Substitutions in a nanobody against a Chloroflexota TY-Chap domain

The target is a TY-Chap central domain-containing protein from Chloroflexota.

Target sequence, which may be one domain of the protein: MVFKRPAKKQNEADLQSYASTVAQILLGIGIDPQQAAMPVQQGYGWNFKRGSALVEIYIAVHEGVGYLQVLSPLIELPQANLLPLYRRLLEINLQITAAALGIHNDVVYVFHERPLEGMDAKEAGDIINMIGGYADDLDDKLVQEFGGRLYGRI

Starting nanobody, numbered sequentially rather than by an antibody scheme: QVQLVESGGGLVQAGDSLRLSCAASGRTSEIYAMAWFRQAPGKEREFVAAIILNIDDTYYADSVRGRFTISKDNAKNTVNLRMNSLKSEDTAIYYCAAMLGGPFPRPWREGDYNYWGQGTQVTVSS

A model of the two together, with the target as the first chain:
């Protein structure tokens, strides 16, 4: 029998404190957090470019629990050759640490999601840098091997 | 809640340049991206260009890359499309569109855009 611990519910003051932490991390890596702030319907969002890669950061709430989400789009799916690509994505998922590859609306993303509770600024900064690094390493390789288009190359 | 008004369309000759403008009003602070789409007679509407407003990141369809430039003017809440080296196949109604913020944006997908202008006609004669 597995017992699940109740998740801590987040209030707006907690979310604002975590958003300030993300803003300070962005400053520390040379990104103006006011320029990087983007509109979202709920929570907080930032985006910036690292090389050719777009990095998106969200503070979001799911069922009362706050999460940090960091993701970067890689490629739009090709129209053919999908099965070998899907197998490759699954294989890469066992090779990368604290990150995953997934597909949403025909776009492949690399992403990390974790609860806000217990997160410190160094950990969050490391996550942001890691996702940017994976995105920069993988997007061209996937297009070269499987086709498709880099995100934004229409 | 957001209104978009295009201007700058007209009749030009192949090789000419033209500048379209899109003025946004209403709740413009909620806009993540603005874009131009176009529809030629008898064809489906297609993506032309988009800009992510906070970081000035731009996207172009292959058919216009290198010839068209999208830019913004924050002081006027406008987005412009500078169209150079126009061809007869650029003839279309050009629509401005605005996308609200949210996860998983696809700036090239018309289905992701929440608000649309009425369109402005561009005609390129040979």
């Amino acid at each position: 029998m597995v017992f699940k611990r109740p998740a801590k519910k987040q209030n707006e003051a907690d979310l604002q404190s975590y958003a300030s932490t993300v803003a300070q991390i962005l400053l520390g890596i040379g990104i103006d957090p006011q320029q990087a702030a983007m509109p979202v319907q709920q929570g907080y969002g930032w985006n910036f470019k690292r090389g050719s890669a777009l990095v998106e950061i969200y503070i979001a709430v799911h069922e009362g629990v706050g999460y940090l989400q960091v993701l970067s789009p890689l490629i739009e799916l090709p129209q053919a050759n999908l099965l070998p690509l899907y197998r490759r994505l699954l294989e890469i998922n066992l090779q990368i640490t604290a990150a995953a590859l997934g597909i949403h609306n025909d776009v492949v993303y690399v992403f990390h999601e974790r609860p806000l509770e217990g997160m410190d600024a160094k950990e969050a900064g490391d996550i942001i840098n890691m996702i940017g690094g994976y995105a920069d390493d993988l997007d061209d390789k996937l297009v070269q091997e499987f086709g498709g288009r880099l995100y934004g190359r229409i | 809640q957001v209104q978009l008004v295009e201007s700058g369309g007209g009749l030009v000759q192949a090789g000419d340049s033209l500048r379209l403008s899109c003025a946004a009003s209403g709740r413009t602070s909620e806009i993540y991206a603005m874009a131009w789409f176009r529809q030629a007679p008898g064809k489906e509407r297609e993506f032309v260009a988009a800009i992510i407003l906070n970081i000035d990141d731009t996207y172009y369809a292959d058919s216009v890359r290198g010839r068209f430039t999208i830019s913004k003017d924050n002081a006027k809440n406008t987005v412009n499309l500078r169209m150079n080296s126009l061809k007869s196949e650029d003839t279309a109604i050009y629509y401005c569109a605005a996308m609200l913020g949210g996860p998983f944006p696809r700036p090239w997908r018309e289905g992701d855009y929440n608000y649309w202008g009425q369109g402005t006609q561009v005609t390129v004669s040979s």

All the structures and binding effects here are computed predictions, with no laboratory measurement behind them.

Introduce p.Pro103Arg into the starting nanobody and what you get is a predicted improvement in binding. This CDR3 proline only grazes the target's Tyr58, whereas arginine packs against Tyr58 and Gln69 and hydrogen-bonds to the latter. A long side chain with a polar tip plausibly suits this aromatic and amide pair. Elsewhere, binder Tyr32 gains a hydrogen bond to target Glu56, and binder Arg106 loses one to the backbone of target Asn105. This mutant becomes the baseline.

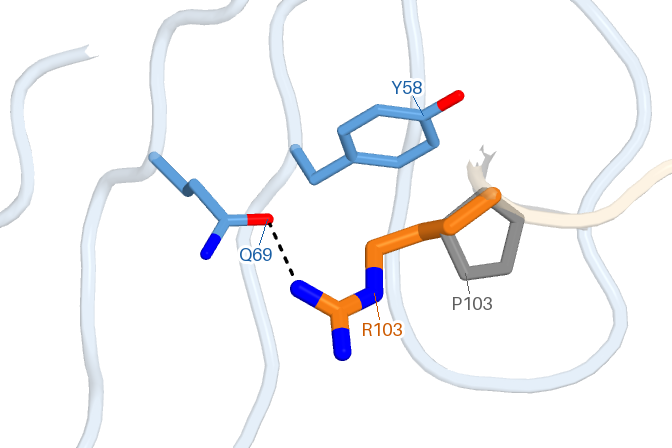
Binder p.Pro103Arg beside target Tyr58 and Gln69, with the old side chain in gray, the new one in orange and target residues in blue. These views use one predicted model apiece and draw its polar contacts as dashes; the text goes by what most predictions agree on, which may be fewer bonds.

Next door in CDR3, p.Gly102Val is predicted to be about neutral for binding. Glycine brushes target Pro39 and Tyr58, and valine brushes only Tyr58, so the added bulk finds little to engage. The baseline stays.

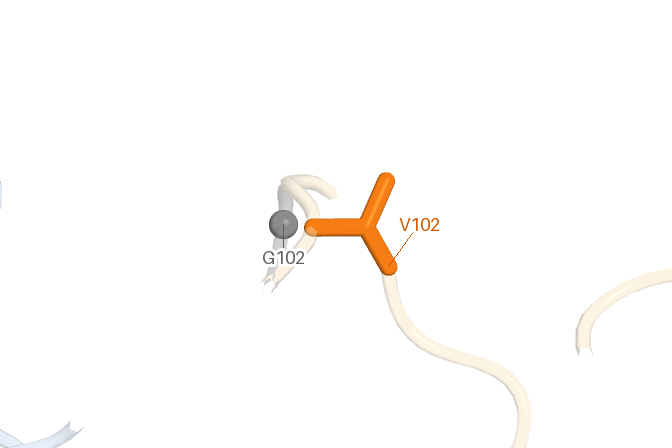
Binder p.Gly102Val, with no target residue near enough to draw.

Given p.Arg103Ile, the mutant is expected to fall far short of the baseline in binding the target. Isoleucine still packs on target Tyr58 and picks up Leu71, but it gives up both the packing and the hydrogen bond with Gln69. Hydrophobic contact alone seems a poor replacement for a flexible, polar side chain here, and Arg103 is kept.

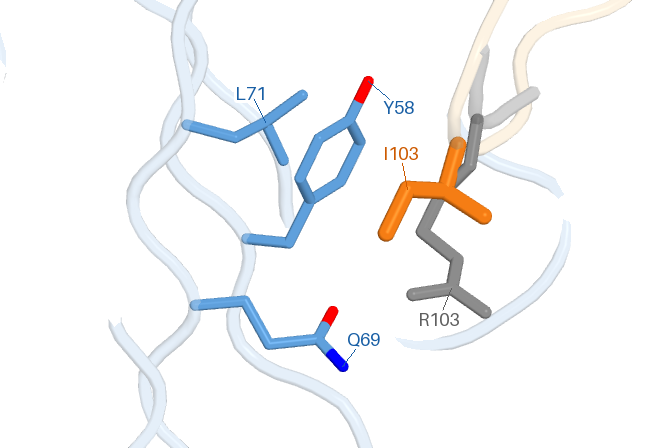
Binder p.Arg103Ile with target Tyr58, Gln69 and Leu71.

So, p.Leu100Ala versus the baseline: they are predicted to bind about the same. This CDR3 leucine hardly reaches target Gln41, and alanine makes no consistent contact, so little is lost directly. Binder Arg103 also lets go of target Gln69 without an evident penalty, a warning against resting too much on that one hydrogen bond. The substitution is not carried forward.

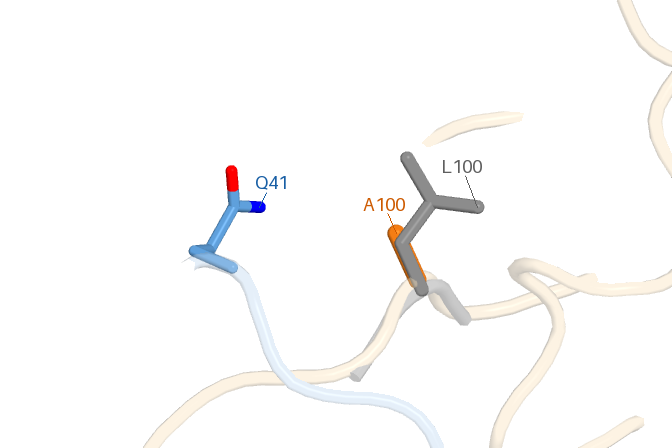
Binder p.Leu100Ala near target Gln41.

In CDR2, p.Tyr59Val makes predicted binding essentially no different. Tyrosine lies against target Tyr151 and Gly152, while the smaller valine reaches only Gly152. The aromatic contact looks dispensable, but removing it brings no gain, so the baseline holds.

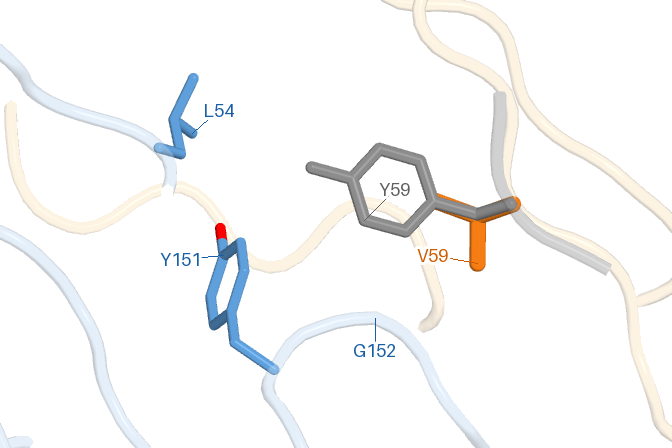
Binder p.Tyr59Val with target Leu54, Tyr151 and Gly152.

The p.Asn54Val mutant is built from the same baseline. Toward the target, it is predicted to be a far weaker binder. This CDR2 asparagine hydrogen-bonds to the backbone of target Gln35, Ala36 and Ala37, and also to Asn47. Valine's side chain can neither donate nor accept a hydrogen bond, and the mutant has no reliable bound pose to inspect. I infer that the amide is an anchor for the loop. Asn54 stays.

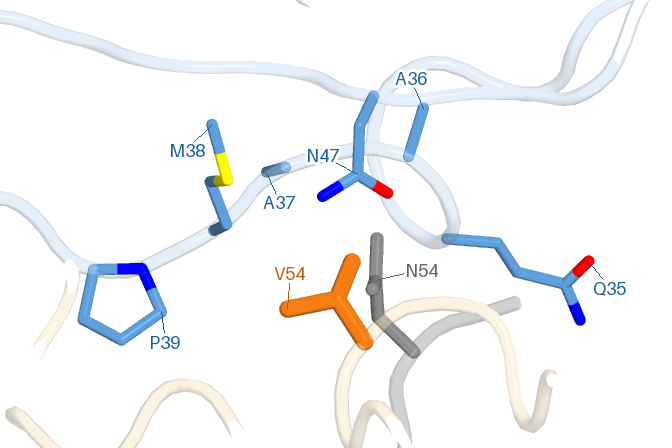
Binder p.Asn54Val with target Gln35, Ala36, Ala37, Met38, Pro39 and Asn47.

Introduce p.Tyr59Asn and what you get is no real shift in predicted binding. Asparagine gives up tyrosine's packing on target Tyr151, stays against Gly152 and adds a hydrogen bond to the Gly152 backbone. With aromatic, aliphatic and polar residues all faring alike, this CDR2 position appears permissive. The baseline keeps its tyrosine.

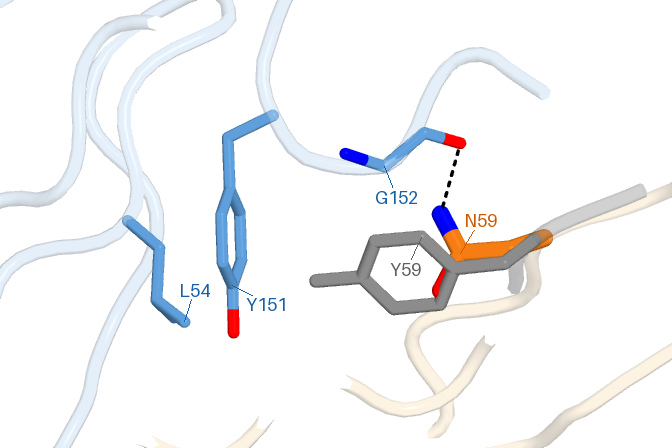
Binder p.Tyr59Asn with target Leu54, Tyr151 and Gly152.

Back in CDR3, p.Pro105Tyr is roughly neutral for predicted binding. Proline packs on target Glu56, and its backbone hydrogen-bonds to Tyr151. Tyrosine retains only a glancing contact with Tyr151, and binder Tyr59 stops packing on that residue too. The contacts do not explain why these losses are tolerated. The baseline is unchanged.

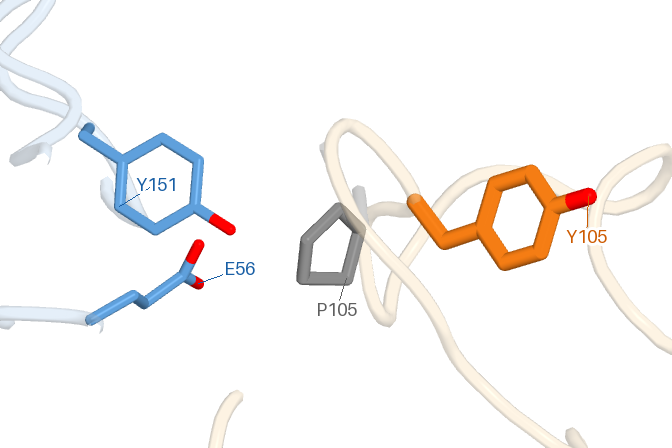
Binder p.Pro105Tyr with target Glu56 and Tyr151.

Given p.Gly101Val + p.Phe104Tyr + p.Pro105Ile + p.Arg109Glu, all in CDR3, the mutant is expected to fall short of the baseline. Binder Val101 packs on target Pro39 and Val40, where glycine made only light contact with Pro39 and Gln41. Binder Tyr104 keeps the ring contacts with target His104 and Tyr109 but loses Leu71. Binder Ile105 keeps the backbone hydrogen bond to target Tyr151 but leaves Glu56. The charge reversal at binder position 109 removes a salt bridge to target Glu76. Any of these could contribute to the decline, and none is kept.

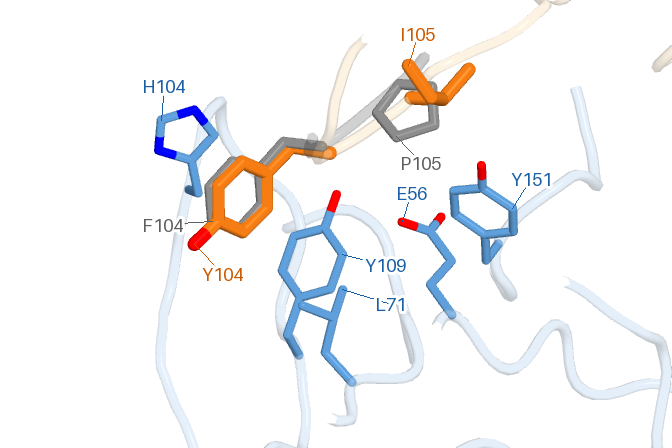
Binder p.Phe104Tyr + p.Pro105Ile with target Glu56, Leu71, His104, Tyr109 and Tyr151.

So, p.Phe104Ser versus the baseline: the mutant is predicted to bind more weakly. The phenylalanine ring packs against target Leu71, His104 and Tyr109. Serine stays against only Tyr109, although it hydrogen-bonds to that residue and, through its backbone, to target Tyr58. Binder Arg103 also loses its packing on Tyr58 and Gln69. The new hydrogen bonds apparently cannot make up for taking a large ring off a largely hydrophobic and aromatic patch, so Phe104 remains.

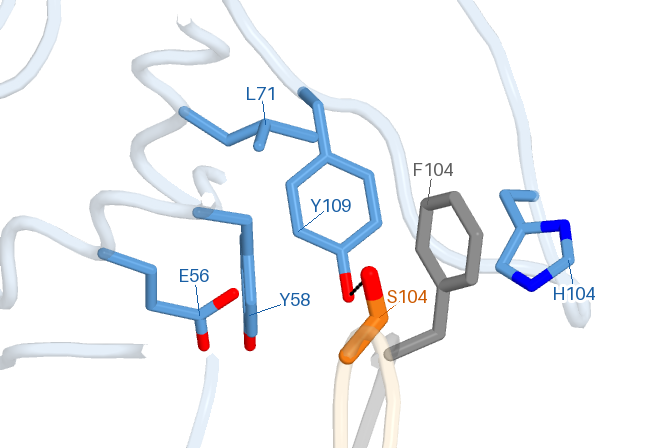
Binder p.Phe104Ser with target Glu56, Tyr58, Leu71, His104 and Tyr109.

The single substitution p.Gly101Leu makes predicted binding weaker. Leucine packs on target Met38 and Val40, more contact than glycine's light touch on Pro39 and Gln41. However, binder Arg103 loses its packing on target Tyr58 and its hydrogen bond to Gln69. Bulk here may push CDR3 out of place, which would also fit the decline of the combination containing Val101. Glycine is retained.

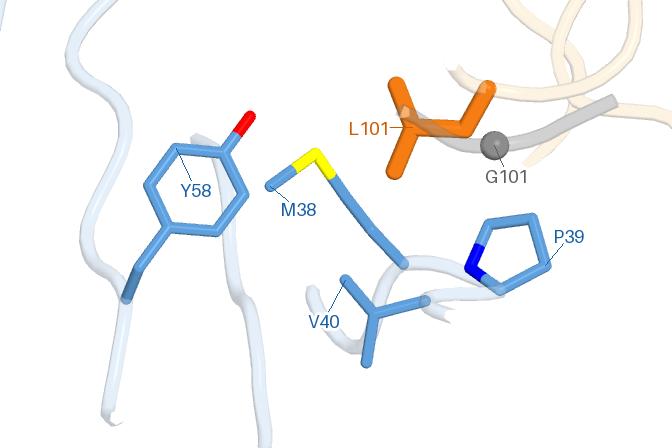
Binder p.Gly101Leu with target Met38, Pro39, Val40 and Tyr58.

The p.Gly102Leu mutant is also built from the baseline. Toward the target, it is predicted to be neither appreciably stronger nor weaker. Like valine before it, leucine loses glycine's faint contact with target Pro39 and merely skims Tyr58. Position 102 seems to have room for a side chain but little to offer one, and the baseline stands.

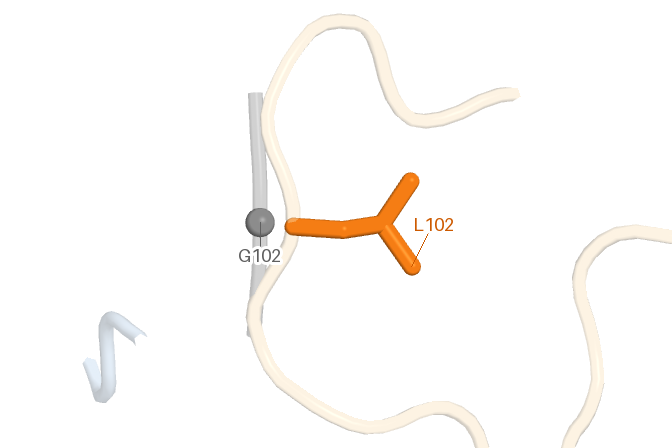
Binder p.Gly102Leu, with no target residue lying close enough to be shown.

Introduce p.Arg103Gln and what you get is predicted binding much like the baseline's. Glutamine preserves the packing on target Tyr58 and the hydrogen bond to Gln69, although it no longer packs against Gln69. Set beside proline and isoleucine, this suggests that reach and a polar end matter more than positive charge. With nothing gained, arginine stays.

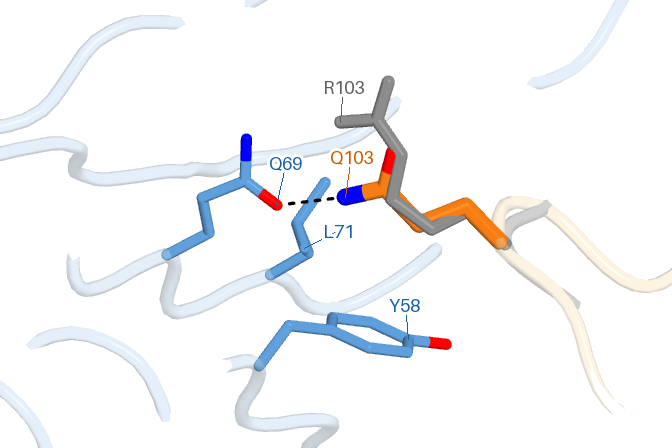
Binder p.Arg103Gln with target Tyr58, Gln69 and Leu71.

In CDR2, p.Ile55Phe is predicted to be strongly unfavorable for binding. Isoleucine packs on target Asn47, and phenylalanine extends that contact to Phe48 and Leu54. Meanwhile, binder Asp57 stops packing on target Lys49. The larger ring may crowd the neighboring CDR2 contacts, though the visible changes do not fully account for so large a drop. Ile55 is kept.

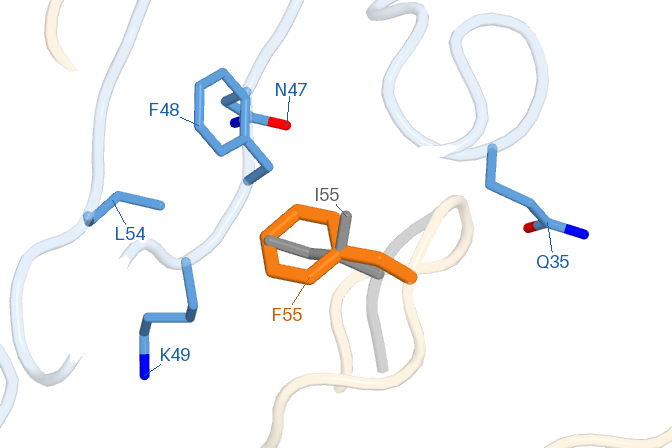
Binder p.Ile55Phe with target Gln35, Asn47, Phe48, Lys49 and Leu54.

Given p.Pro105Leu, the mutant is expected to surpass the baseline in binding the target. Leucine gives up proline's packing on target Glu56 but keeps the backbone hydrogen bond to Tyr151, and binder Arg106 regains its hydrogen bond to the backbone of target Asn105. That bond also returned in mutants that did not improve, so the contacts alone do not explain the gain. Perhaps leucine lets CDR3 settle in a way that proline and tyrosine do not. The bond from binder Tyr32 to target Glu56 disappears, as it did in most neutral and weaker mutants, so it is a poor guide to outcome. This mutant is the new baseline, carrying Arg103 and Leu105.

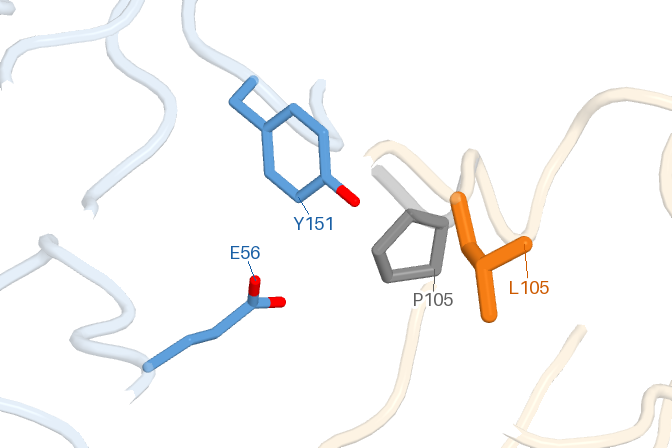
Binder p.Pro105Leu with target Glu56 and Tyr151.

So, p.Asp56Glu + p.Trp108Tyr + p.Arg109Tyr + p.Glu110Arg versus that baseline: the mutant is predicted to bind tighter. In CDR3, binder Tyr108 keeps tryptophan's hydrogen bond to target Glu76 and its packing on Glu76, Tyr151 and Gly152, losing only Ile154. Neighboring binder Pro107 now packs on Tyr151, perhaps helped by the smaller ring. Binder Arg109 was by now only grazing Glu76, and its replacement has no lasting target contact. Nor do binder positions 56, in CDR2, and 110, in CDR3, before or after. No single substitution can be given the credit, and all four enter the baseline.

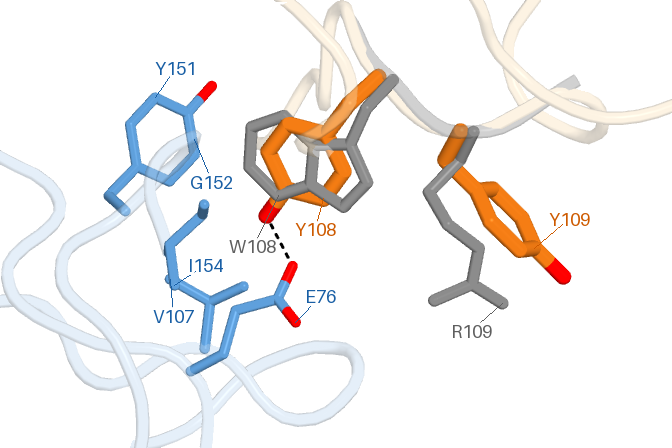
Binder p.Trp108Tyr + p.Arg109Tyr with target Glu76, Val107, Tyr151, Gly152 and Ile154.

Combining p.Asp57Asn + p.Gly101Pro + p.Arg103Lys + p.Phe104Trp makes predicted binding much weaker. No dependable pose emerges, so only the old contacts can guide us. In CDR2, asparagine removes the charge behind binder Asp57's salt bridge with target Lys49. In CDR3, proline constrains the backbone where Gly101 hydrogen-bonds to target Gln41. Lysine changes the side chain lying on target Tyr58 and Gln69, and tryptophan enlarges the ring against target Leu71, His104 and Tyr109. Their effects cannot be separated, and the set is dropped.

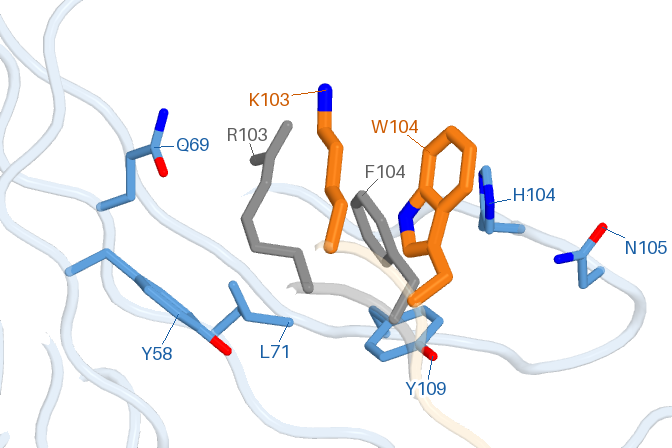
Binder p.Arg103Lys + p.Phe104Trp, laid onto the baseline's pose, with target Tyr58, Gln69, Leu71, His104, Asn105 and Tyr109.

The best design overall therefore carries p.Asp56Glu + p.Pro103Arg + p.Pro105Leu + p.Trp108Tyr + p.Arg109Tyr + p.Glu110Arg. It is predicted to bind far better than the starting nanobody, with a confidently modelled interface.

Final sequence: QVQLVESGGGLVQAGDSLRLSCAASGRTSEIYAMAWFRQAPGKEREFVAAIILNIEDTYYADSVRGRFTISKDNAKNTVNLRMNSLKSEDTAIYYCAAMLGGRFLRPYYRGDYNYWGQGTQVTVSS

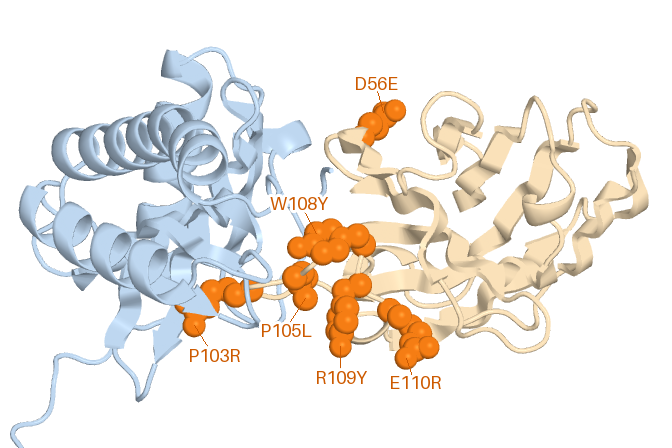
The whole final complex, with the target in pale blue, the binder in pale orange and side chains that differ from the start as orange spheres.

For this target, the predictions favor a CDR2 with an amide at position 54, bonding to the target's Gln35 to Ala37 backbone and to Asn47, followed by a modestly sized hydrophobic residue such as Ile55. Binder Asp57 pairs with target Lys49 and seems worth keeping, though it was never changed alone.

In CDR3, they favor glycine at 101, a long polar side chain such as arginine or glutamine at 103 against target Tyr58 and Gln69, and phenylalanine at 104 against target Leu71, His104 and Tyr109. Leucine is preferred at 105, where the backbone bonds to target Tyr151. Binder Arg106 lies along target Asn105 and Val107 but was never varied. At 108, both tryptophan and tyrosine supply a hydrogen-bonding ring for target Glu76, Tyr151 and Gly152. Binder positions 59, 100 and 102 tolerate the replacements tried.

The changes to avoid are swapping the polar side chain at binder position 54 or 103 for a branched hydrophobic one, shrinking Phe104 to serine, and adding bulk at 55 or 101, where extra contact with the target comes with weaker predicted binding.